User: What surface does this antibody Fv cover on its target, a HicA family addiction module toxin?

Target: MSSRLPRVSATEVIKVLEKIGFALSRQSGSHKIYKNAEGRRVTMPYHGNTILKLKTFKSILSDAGLTIEEFIELLKSS

Starting design: VH: QVQLVQSGAEVKKPGASVKVSCKAFGYDFLDYGIHWVRQAPGQGLEWVGWILPILGRTNYAQKFQGRVTMTRDTSISTAYMELSRLRSDDTAVYYCARDYNITFGLDIWGQGTMVTVSS VL: DIQMTQSPSSVSASVGDRVTIACRASESVENYLNWYQQRPGKAPQLLIYAASNLQSGVPSRFSGSGSGTDFTLTINSLQPEDFATYYCQQTDLLPFTFGGGTKLEIK

The two are predicted to dock like this:
């Protein structure tokens, strides 16, 4: 399967998170905590349209319970 | 015209299963979660579980784990709740309700489906 | 599970009265607290979300307050259509538990 990670901004990732039911729970300076009905939490470094570092993006996918394939599909529908 | 329309009342015997449907109208079914909430006669509201239609992801109250299955068919904008090994204390009205996310509450509810379990 | 305790379990009041209903969580739910109205034979209807935000279409005589563990629904100038059962619900931690309800009856 593809191991290629897209280059995405915090804004693009937040839109995907919102599509799968995450809501802003808390904001601490330059970070936002998103939470969903499943009890998952995602920490988002929010700087508008700044492209996320790949390590950070991979951590967010893991915390959100998303595969790369699911994320790409959701991003395309936005 | 946003609404959730549920399947009709059901009468079941102990040990049977029931499957209730919840069809969405007037909004994008994939943008909202669907919760199932039941209410026994003369009693309060009890949360049963949740399904996220865009992914098919579910979570159930521990009390129902192993007896409840929530599914959806995105092609007809319909969610389902199946409860198995029914017993008399499962007699209740079963509601579906939507939420955008955990911040906004359950803003639209179905009309309810009465499930009666009697020998 | 987070236990939600409503008080009183019932209240008798007259049209025009101010009514206050309390909801207490067994542990902090931050502001993840909703209020619903249920008229006899009907599905619940959302009144308040996130502790204090009035749902669209809900009369301004309804208000919510509180955070953490202690929450209040207030109905100012009670109207005939307000005689119903009221439920709180937390959505901070699964399962998303409801309070036991408060039945509001006409005096």
């Amino acid at each position: 399967m593809s191991s290629r990670l897209p280059r995405v901004s915090a804004t693009e990732v937040i839109k995907v998170l919102e599509k799968i039911g995450f809501a802003l729970s808390r904001q601490s300076g330059s970070h936002k905590i998103y939470k969903n009905a499943e009890g998952r939490r995602v920490t988002m470094p929010y700087h508008g349209n700044t492209i996320l570092k790949l390590k950070t993006f991979k951590s967010i996918l893991s915390d959100a319970g998303l595969t790369i394939e699911e994320f790409i599909e959701l991003l395309k529908s936005s | 015209q946003v609404q959730l329309v549920q399947s009709g009342a059901e009468v079941k015997k102990p040990g049977a299963s029931v499957k209730v449907s919840c069809k969405a109208f007037g909004y994008d079914f994939l943008d909202y979660g669907i919760h199932w909430v039941r209410q026994a006669p003369g009693q309060g509201l009890e949360w049963v579980g949740w399904i996220l239609p865009i992914l098919g992801r579910t979570n159930y109250a521990q009390k129902f784990q192993g007896r409840v299955t929530m599914t959806r068919d995105t092609s007809i904008s319909t969610a389902y709740m199946e409860l198995s090994r029914l017993r008399s204390d499962d007699t209740a009205v079963y509601y579906c309700a939507r939420d955008y996310n955990i911040t906004f509450g359950l803003d639209i509810w179905g009309q309810g489906t009465m499930v009666t379990v009697s020998s | 599970d987070i236990q939600m305790t409503q008080s009183p379990s019932s209240v008798s009041a007259s049209v025009g009265d101010r009514v206050t209903i309390a909801c207490r969580a067994s542990e902090s739910v931050e502001n993840y607290l909703n209020w619903y109205q249920q008229r006899p034979g009907k599905a619940p209807q959302l009144l308040i979300y996130a502790a204090s935000n009035l749902q669209s279409g809900v009369p301004s005589r309804f208000s919510g307050s509180g955070s953490g563990t202690d929450f209040t629904l207030t109905i100012n100038s009670l109207q005939p259509e307000d005689f119903a059962t009221y439920y709180c619900q937390q959505t901070d931690l699964l399962p998303f538990t409801f309070g036991g309800g408060t039945k509001l009856e006409i005096k």

Advisor: It covers a patch joining target residues I20 to A23, the turn from K35 to E38, and the stretch from A64 to L74. Heavy L52, heavy I54 and heavy L55 form a hydrophobic ridge over I20 and L74, heavy R57 pairs with E38, and both CDR3 loops close around A37.

All structures and binding outcomes here are predictions, not measurements. Numbering is sequential along each chain, and residues without a heavy or light label belong to the target.

User: What happens in the first trial, with heavy D99S and light D92L?

Advisor: Predicted binding is stronger, so this becomes the reference, the best design so far and the base for further mutations. Light 92 gives up a salt bridge to target K35, while heavy 99 has no lasting contact either way. Removing acids might lower the cost of shedding water, but the contacts don't explain the gain.

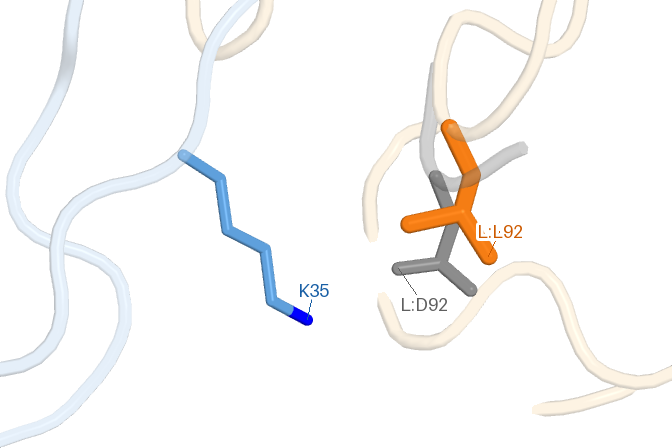
Light D92L near target K35, with the old side chain gray, the new one orange and the target blue. Here and below, any dashes link polar atoms that lie close in one sampled model; the text follows the consensus of the predictions, so the two can differ.

User: What about heavy T103L with light Y32S and light L94F?

Advisor: The set is computed to be favorable and is carried forward. Heavy L103 rests against target A23, which threonine only grazes. Light F94 keeps the contacts with A37 and E38 and adds a backbone hydrogen bond to A37, while light S32 loses a faint contact with S25. Better nonpolar coverage of the small alanines is plausible, though no mutation is isolated.

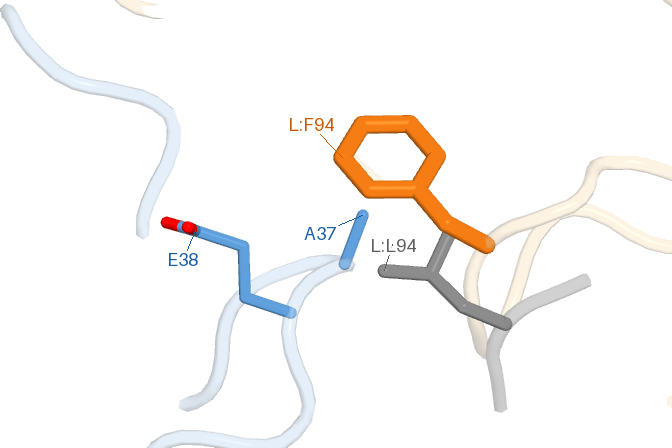
Light L94F beside target A37 and E38.

User: And heavy L52F with light L93V?

Advisor: Predicted binding is much weaker, so the reference stays. The phenylalanine reaches target K19 as well as I20, and light 93 keeps only A37 of its slight contacts. Elsewhere heavy R57 loses its salt bridge to E38, perhaps because the ring displaces their shared loop.

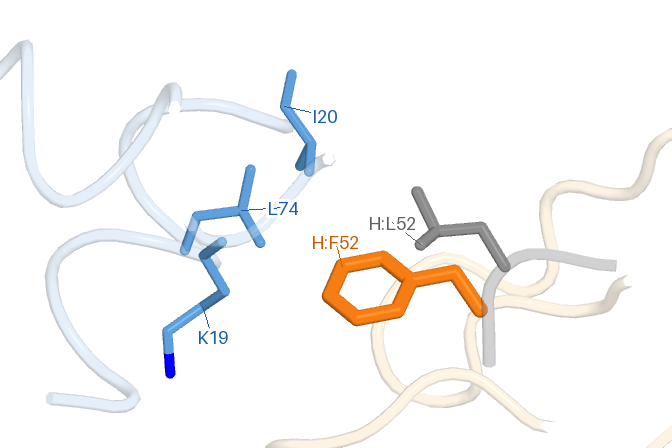
Heavy L52F with target K19, I20 and L74.

User: How do heavy L55I, heavy L103V and light L93F fare?

Advisor: They are expected to hurt badly. Heavy 55 loses target I20, heavy 103 now only skims A23, and light 93 stays marginal. The binder shifts, gaining contacts elsewhere but parting heavy R57 from E38 and heavy N101 from G21 and A23. Side chains branched near the backbone may lack leucine's reach here.

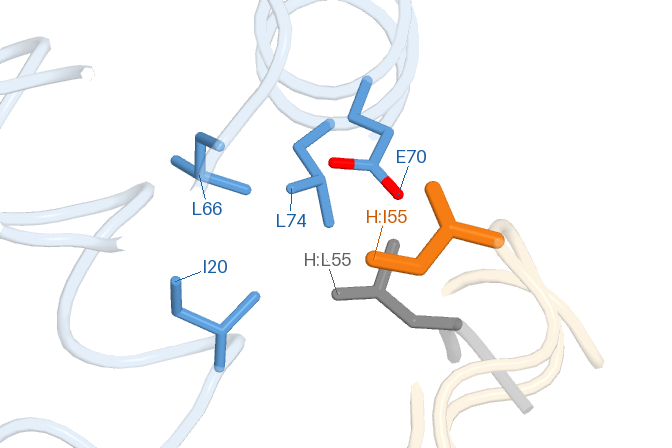
Heavy L55I among target I20, L66, E70 and L74.

User: What of heavy I102T, light L92V and light L93R?

Advisor: This design is predicted to bind far more weakly. Heavy I102 lies along target K35, N36 and A37, whereas the smaller, polar threonine covers only A37. Both light positions remain peripheral, so lost coverage of the turn is a reasonable suspect.

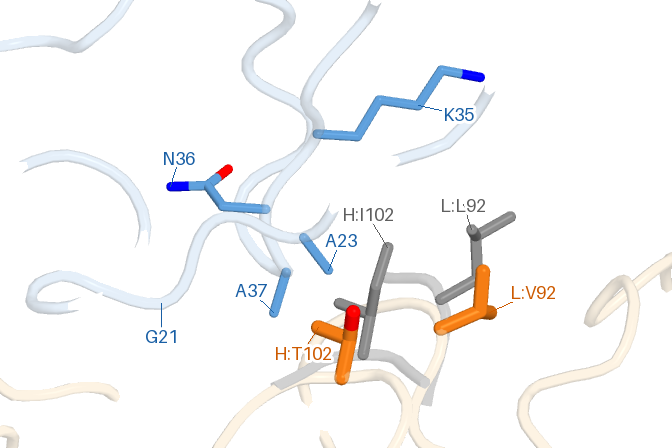
Heavy I102T and light L92V with target G21, A23 and K35 to A37.

User: Suppose the mutations are heavy L55W and light L92E?

Advisor: They are computed to be strongly unfavorable. The tryptophan keeps target I20 and E70 and trades L74 for L66, and the glutamate gains a salt bridge to K35. However, heavy R57 loses its hydrogen bond to G65 and heavy N101 leaves G21, suggesting that the new contacts come at their neighbors' expense.

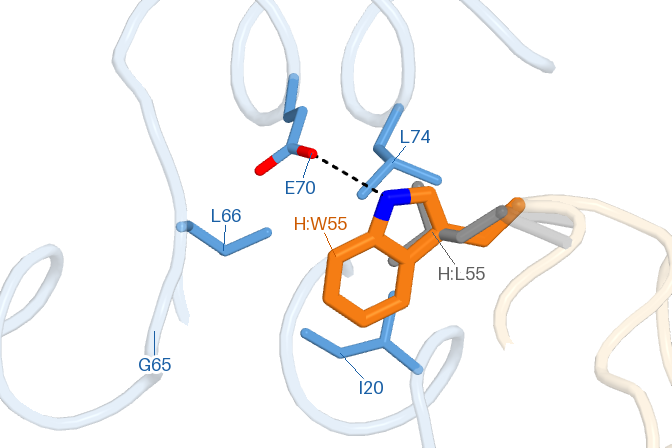
Heavy L55W with target I20, G65, L66, E70 and L74.

User: What comes of heavy Y100I, light E30Q and light L93V?

Advisor: Predicted binding is far weaker. Light E30 forms a salt bridge with target K35 that neutral glutamine cannot replace. Heavy 100 loses glancing contacts with E18 and G21, and light 93 with E38 and G39. The disturbance spreads, separating heavy L55 from I20, heavy R57 from E38 and heavy N101 from G21.

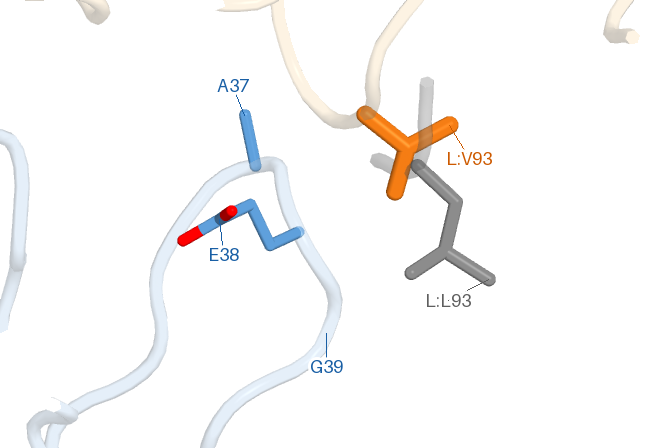
Light L93V beside target A37, E38 and G39.

User: And light T91G?

Advisor: It is predicted to be advantageous and joins the reference. Neither residue holds a steady target contact, but heavy W50 now leans against E38. The effect is probably indirect: glycine's small size and flexibility may let nearby side chains settle.

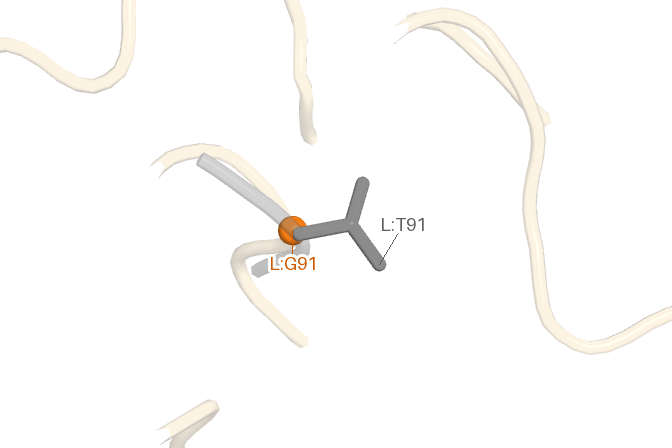
Light T91G, with no target residue near enough to draw.

User: What do heavy W50Y and heavy R57K do?

Advisor: They are predicted to be tolerated, with about the same binding, and the reference stands. Tyrosine loses the contact with target E38. Lysine keeps the hydrogen bond to the G65 backbone, drops that to A64, and switches its salt bridge from E38 to E70. It also avoids the like charge of R40, which may offset the losses.

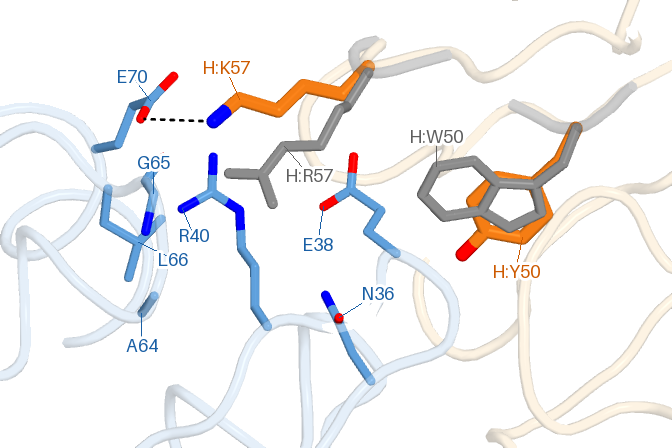
Heavy R57K and heavy W50Y with target residues including E38, R40, A64, G65 and E70.

User: How about heavy S99D, heavy L103T and light L92D?

Advisor: Restoring these starting residues is expected to hurt greatly. Heavy 103 slips to a faint contact with target A23, light D92 approaches K35 without a salt bridge, and heavy 99 remains out of contact. Heavy L55 also leaves I20, and heavy N101 leaves G21 and A23. This agrees with the earlier gains without separating their causes.

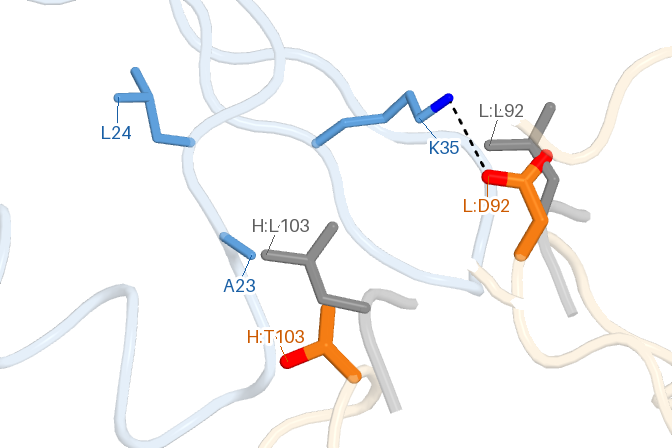
Light L92D and heavy L103T with target A23, L24 and K35.

User: What about heavy Y100T, heavy I102L and light F94Y?

Advisor: The combination is predicted to be very damaging. Local changes look mild: heavy 100 loses slight contacts, heavy 102 trades target K35 for G21, and light 94 keeps its partners. The cause may lie farther off, where heavy W50 loses E38, heavy L55 loses I20 and heavy R57 turns from E38 to E70.

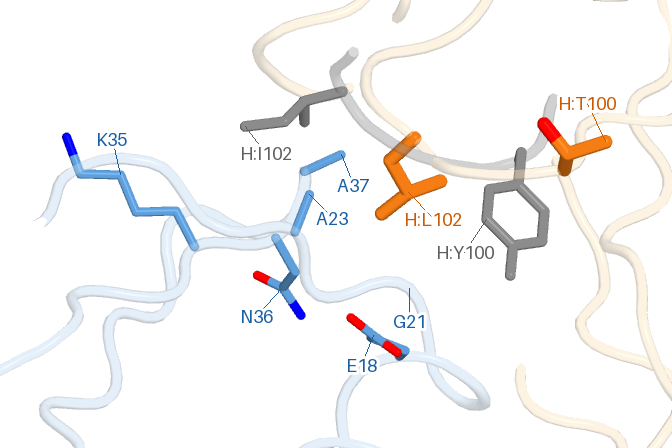
Heavy I102L and heavy Y100T with target E18, G21, A23 and K35 to A37.

User: And a trial of heavy D31S, light L92H and light L93S?

Advisor: It is predicted to bind more weakly. Serine removes the salt bridge from heavy D31 to target K19, while both light positions stay at the fringe. Heavy L55 gains L66, but the lost charge pair may matter more.

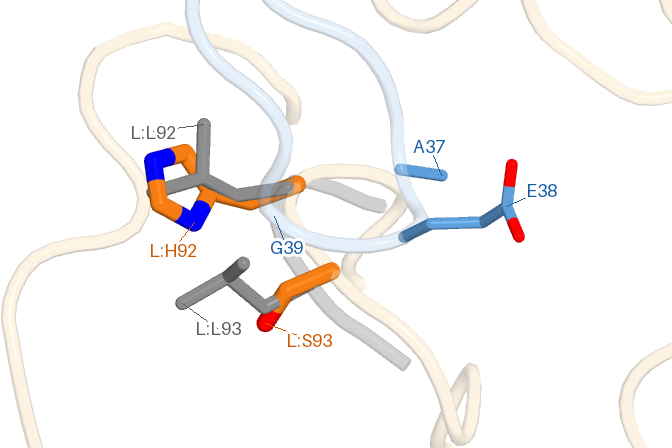
Light L92H and light L93S near target A37, E38 and G39.

User: What follows from heavy I102V, light L92N and light F94A?

Advisor: They are computed to be highly unfavorable. Heavy 102 retains only target A37, and light 94 keeps its backbone hydrogen bond but loses the ring's coverage of A37 and E38. Heavy R57 moves to E70, and heavy N101 leaves A23. A new hydrogen bond from light N92 to K35 apparently cannot make up for this.

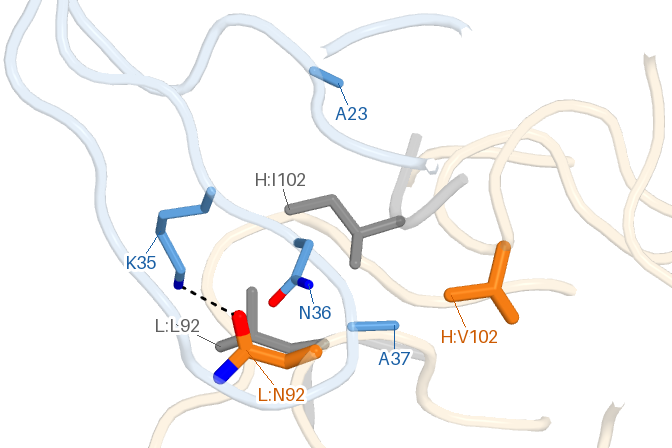
Heavy I102V and light L92N with target A23, K35, N36 and A37.

User: How does heavy R57N with light F96D compare?

Advisor: Predicted binding is much weaker. The short asparagine merely brushes target E38, losing arginine's salt bridge and its hydrogen bonds to the A64 and G65 backbone. Aspartate removes the ring against A37 and may be unwelcome near acidic E38. Either mutation could dominate.

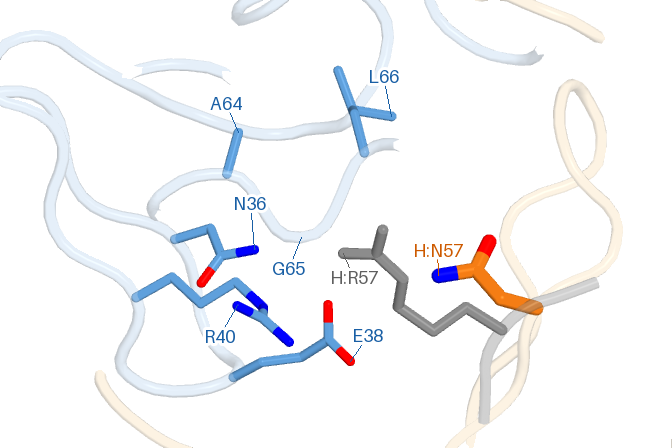
Heavy R57N with target N36, E38, R40 and A64 to L66.

User: What happens with heavy I102S, heavy L103T and light L92Y?

Advisor: They are expected to hurt. Heavy 102 abandons the target's K35 to A37 stretch for A23, which heavy 103 and heavy N101 both lose. Light 92 stays marginal, and heavy W50 leaves E38. Heavy F104 moves onto A37, perhaps cushioning the loss.

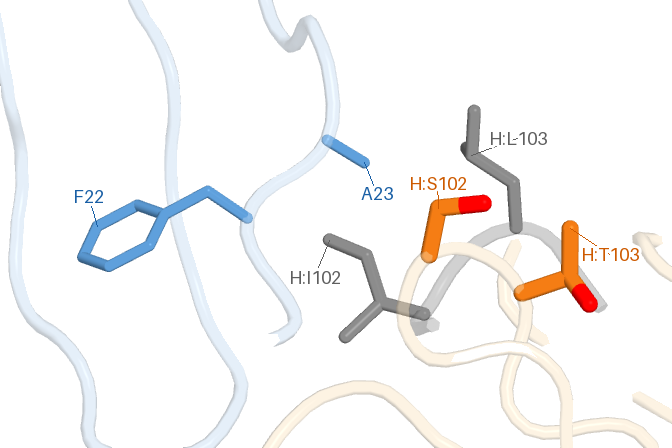
Heavy I102S and heavy L103T near target F22 and A23, with the old binder laid onto the new pose.

User: And light L92G with light F94V?

Advisor: This pair is predicted to be severely damaging, although both positions keep their contacts. Heavy W50 loses target E38, heavy L55 loses I20, and heavy R57 switches to E70 as heavy N59 picks up E38. The larger light-chain side chains may help position the heavy chain.

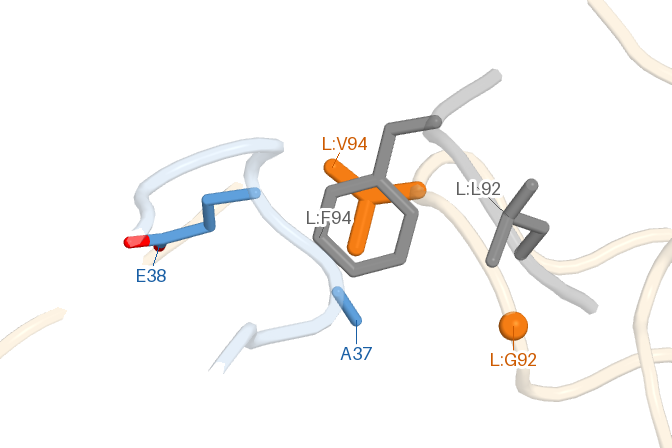
Light F94V and light L92G beside target A37 and E38.

User: What of heavy L103I, light L93S and light F94P?

Advisor: Predicted binding is far weaker, and the complex cannot be placed reliably, so new contacts are unknown. In the reference these positions meet target A23 and A37 to G39. Proline restricts the backbone and lacks an amide hydrogen, so it could disrupt the bond to A37, but that is conjecture.

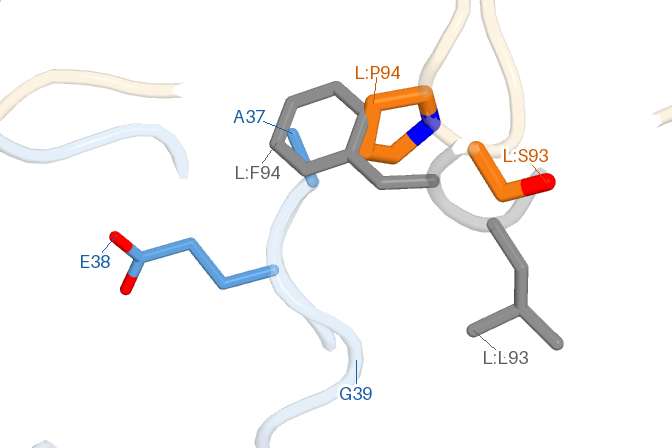
Light F94P and light L93S with target A37, E38 and G39.

User: How do heavy L55Y, light L93W and light F94K fare?

Advisor: They are computed to be very unfavorable, again without a trustworthy arrangement. They replace the leucine over target I20 and E70, enlarge a fringe residue, and swap the ring over A37 and E38 for a charge. Poor fit is plausible, but no contacts confirm it.

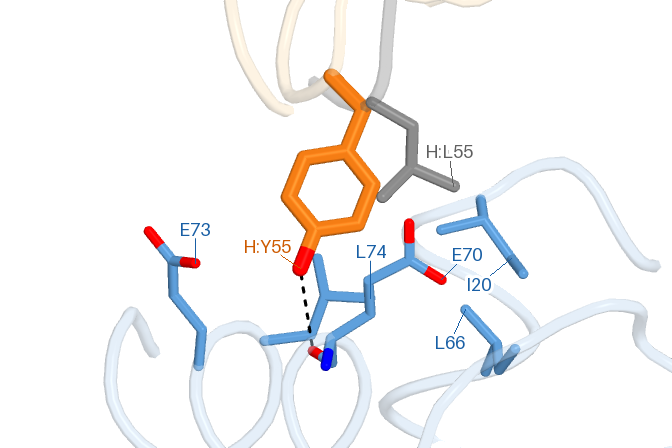
Heavy L55Y with target I20, L66, E70, E73 and L74.

User: Which design is best overall?

Advisor: It is the reference reached with light T91G, which also carries heavy D99S, heavy T103L, light Y32S, light D92L and light L94F. It is predicted to bind much more tightly than the start, with a confidently modelled interface.

Final design: VH: QVQLVQSGAEVKKPGASVKVSCKAFGYDFLDYGIHWVRQAPGQGLEWVGWILPILGRTNYAQKFQGRVTMTRDTSISTAYMELSRLRSDDTAVYYCARSYNILFGLDIWGQGTMVTVSS VL: DIQMTQSPSSVSASVGDRVTIACRASESVENSLNWYQQRPGKAPQLLIYAASNLQSGVPSRFSGSGSGTDFTLTINSLQPEDFATYYCQQGLLFPFTFGGGTKLEIK

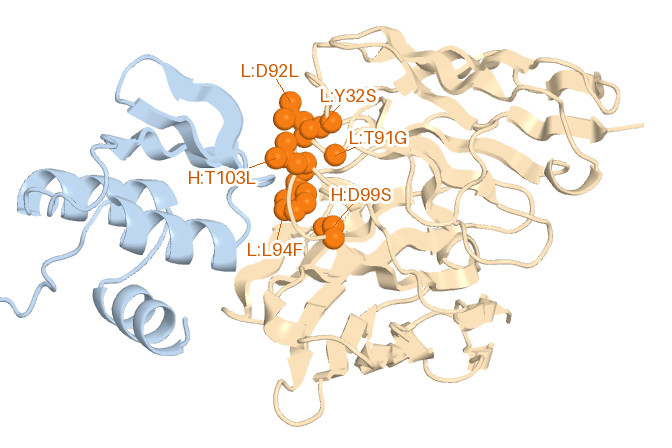
The whole final complex, with the target pale blue, the binder pale orange and side chains that differ from the start as orange spheres.

User: What does this target want from a binder?

Advisor: The predictions favor closely fitted nonpolar side chains: heavy L52 and heavy L55 over target I20, heavy I54 by K19 and L74, heavy L103 on A23, and heavy I102 along K35 to A37. Aromatic light F94, light F96 and heavy W50 surround A37 and E38, while heavy N101 covers G21 and A23.

Around these they favor complementary charges, with heavy D31 facing K19, light E30 facing K35, and heavy R57 reaching E38 and the A64 and G65 backbone. Lysine at heavy 57 is predicted to be tolerated alongside heavy W50Y. Glycine is favored at light 91, the only mutation tested alone, so the other preferences are inferences from contacts and combinations.

The predictions argue against bulky rings at heavy 52 and heavy 55, shortening heavy 102 or heavy 103, replacing light F94, neutralizing the charged partners, and putting an acid at light 92 just to reach K35.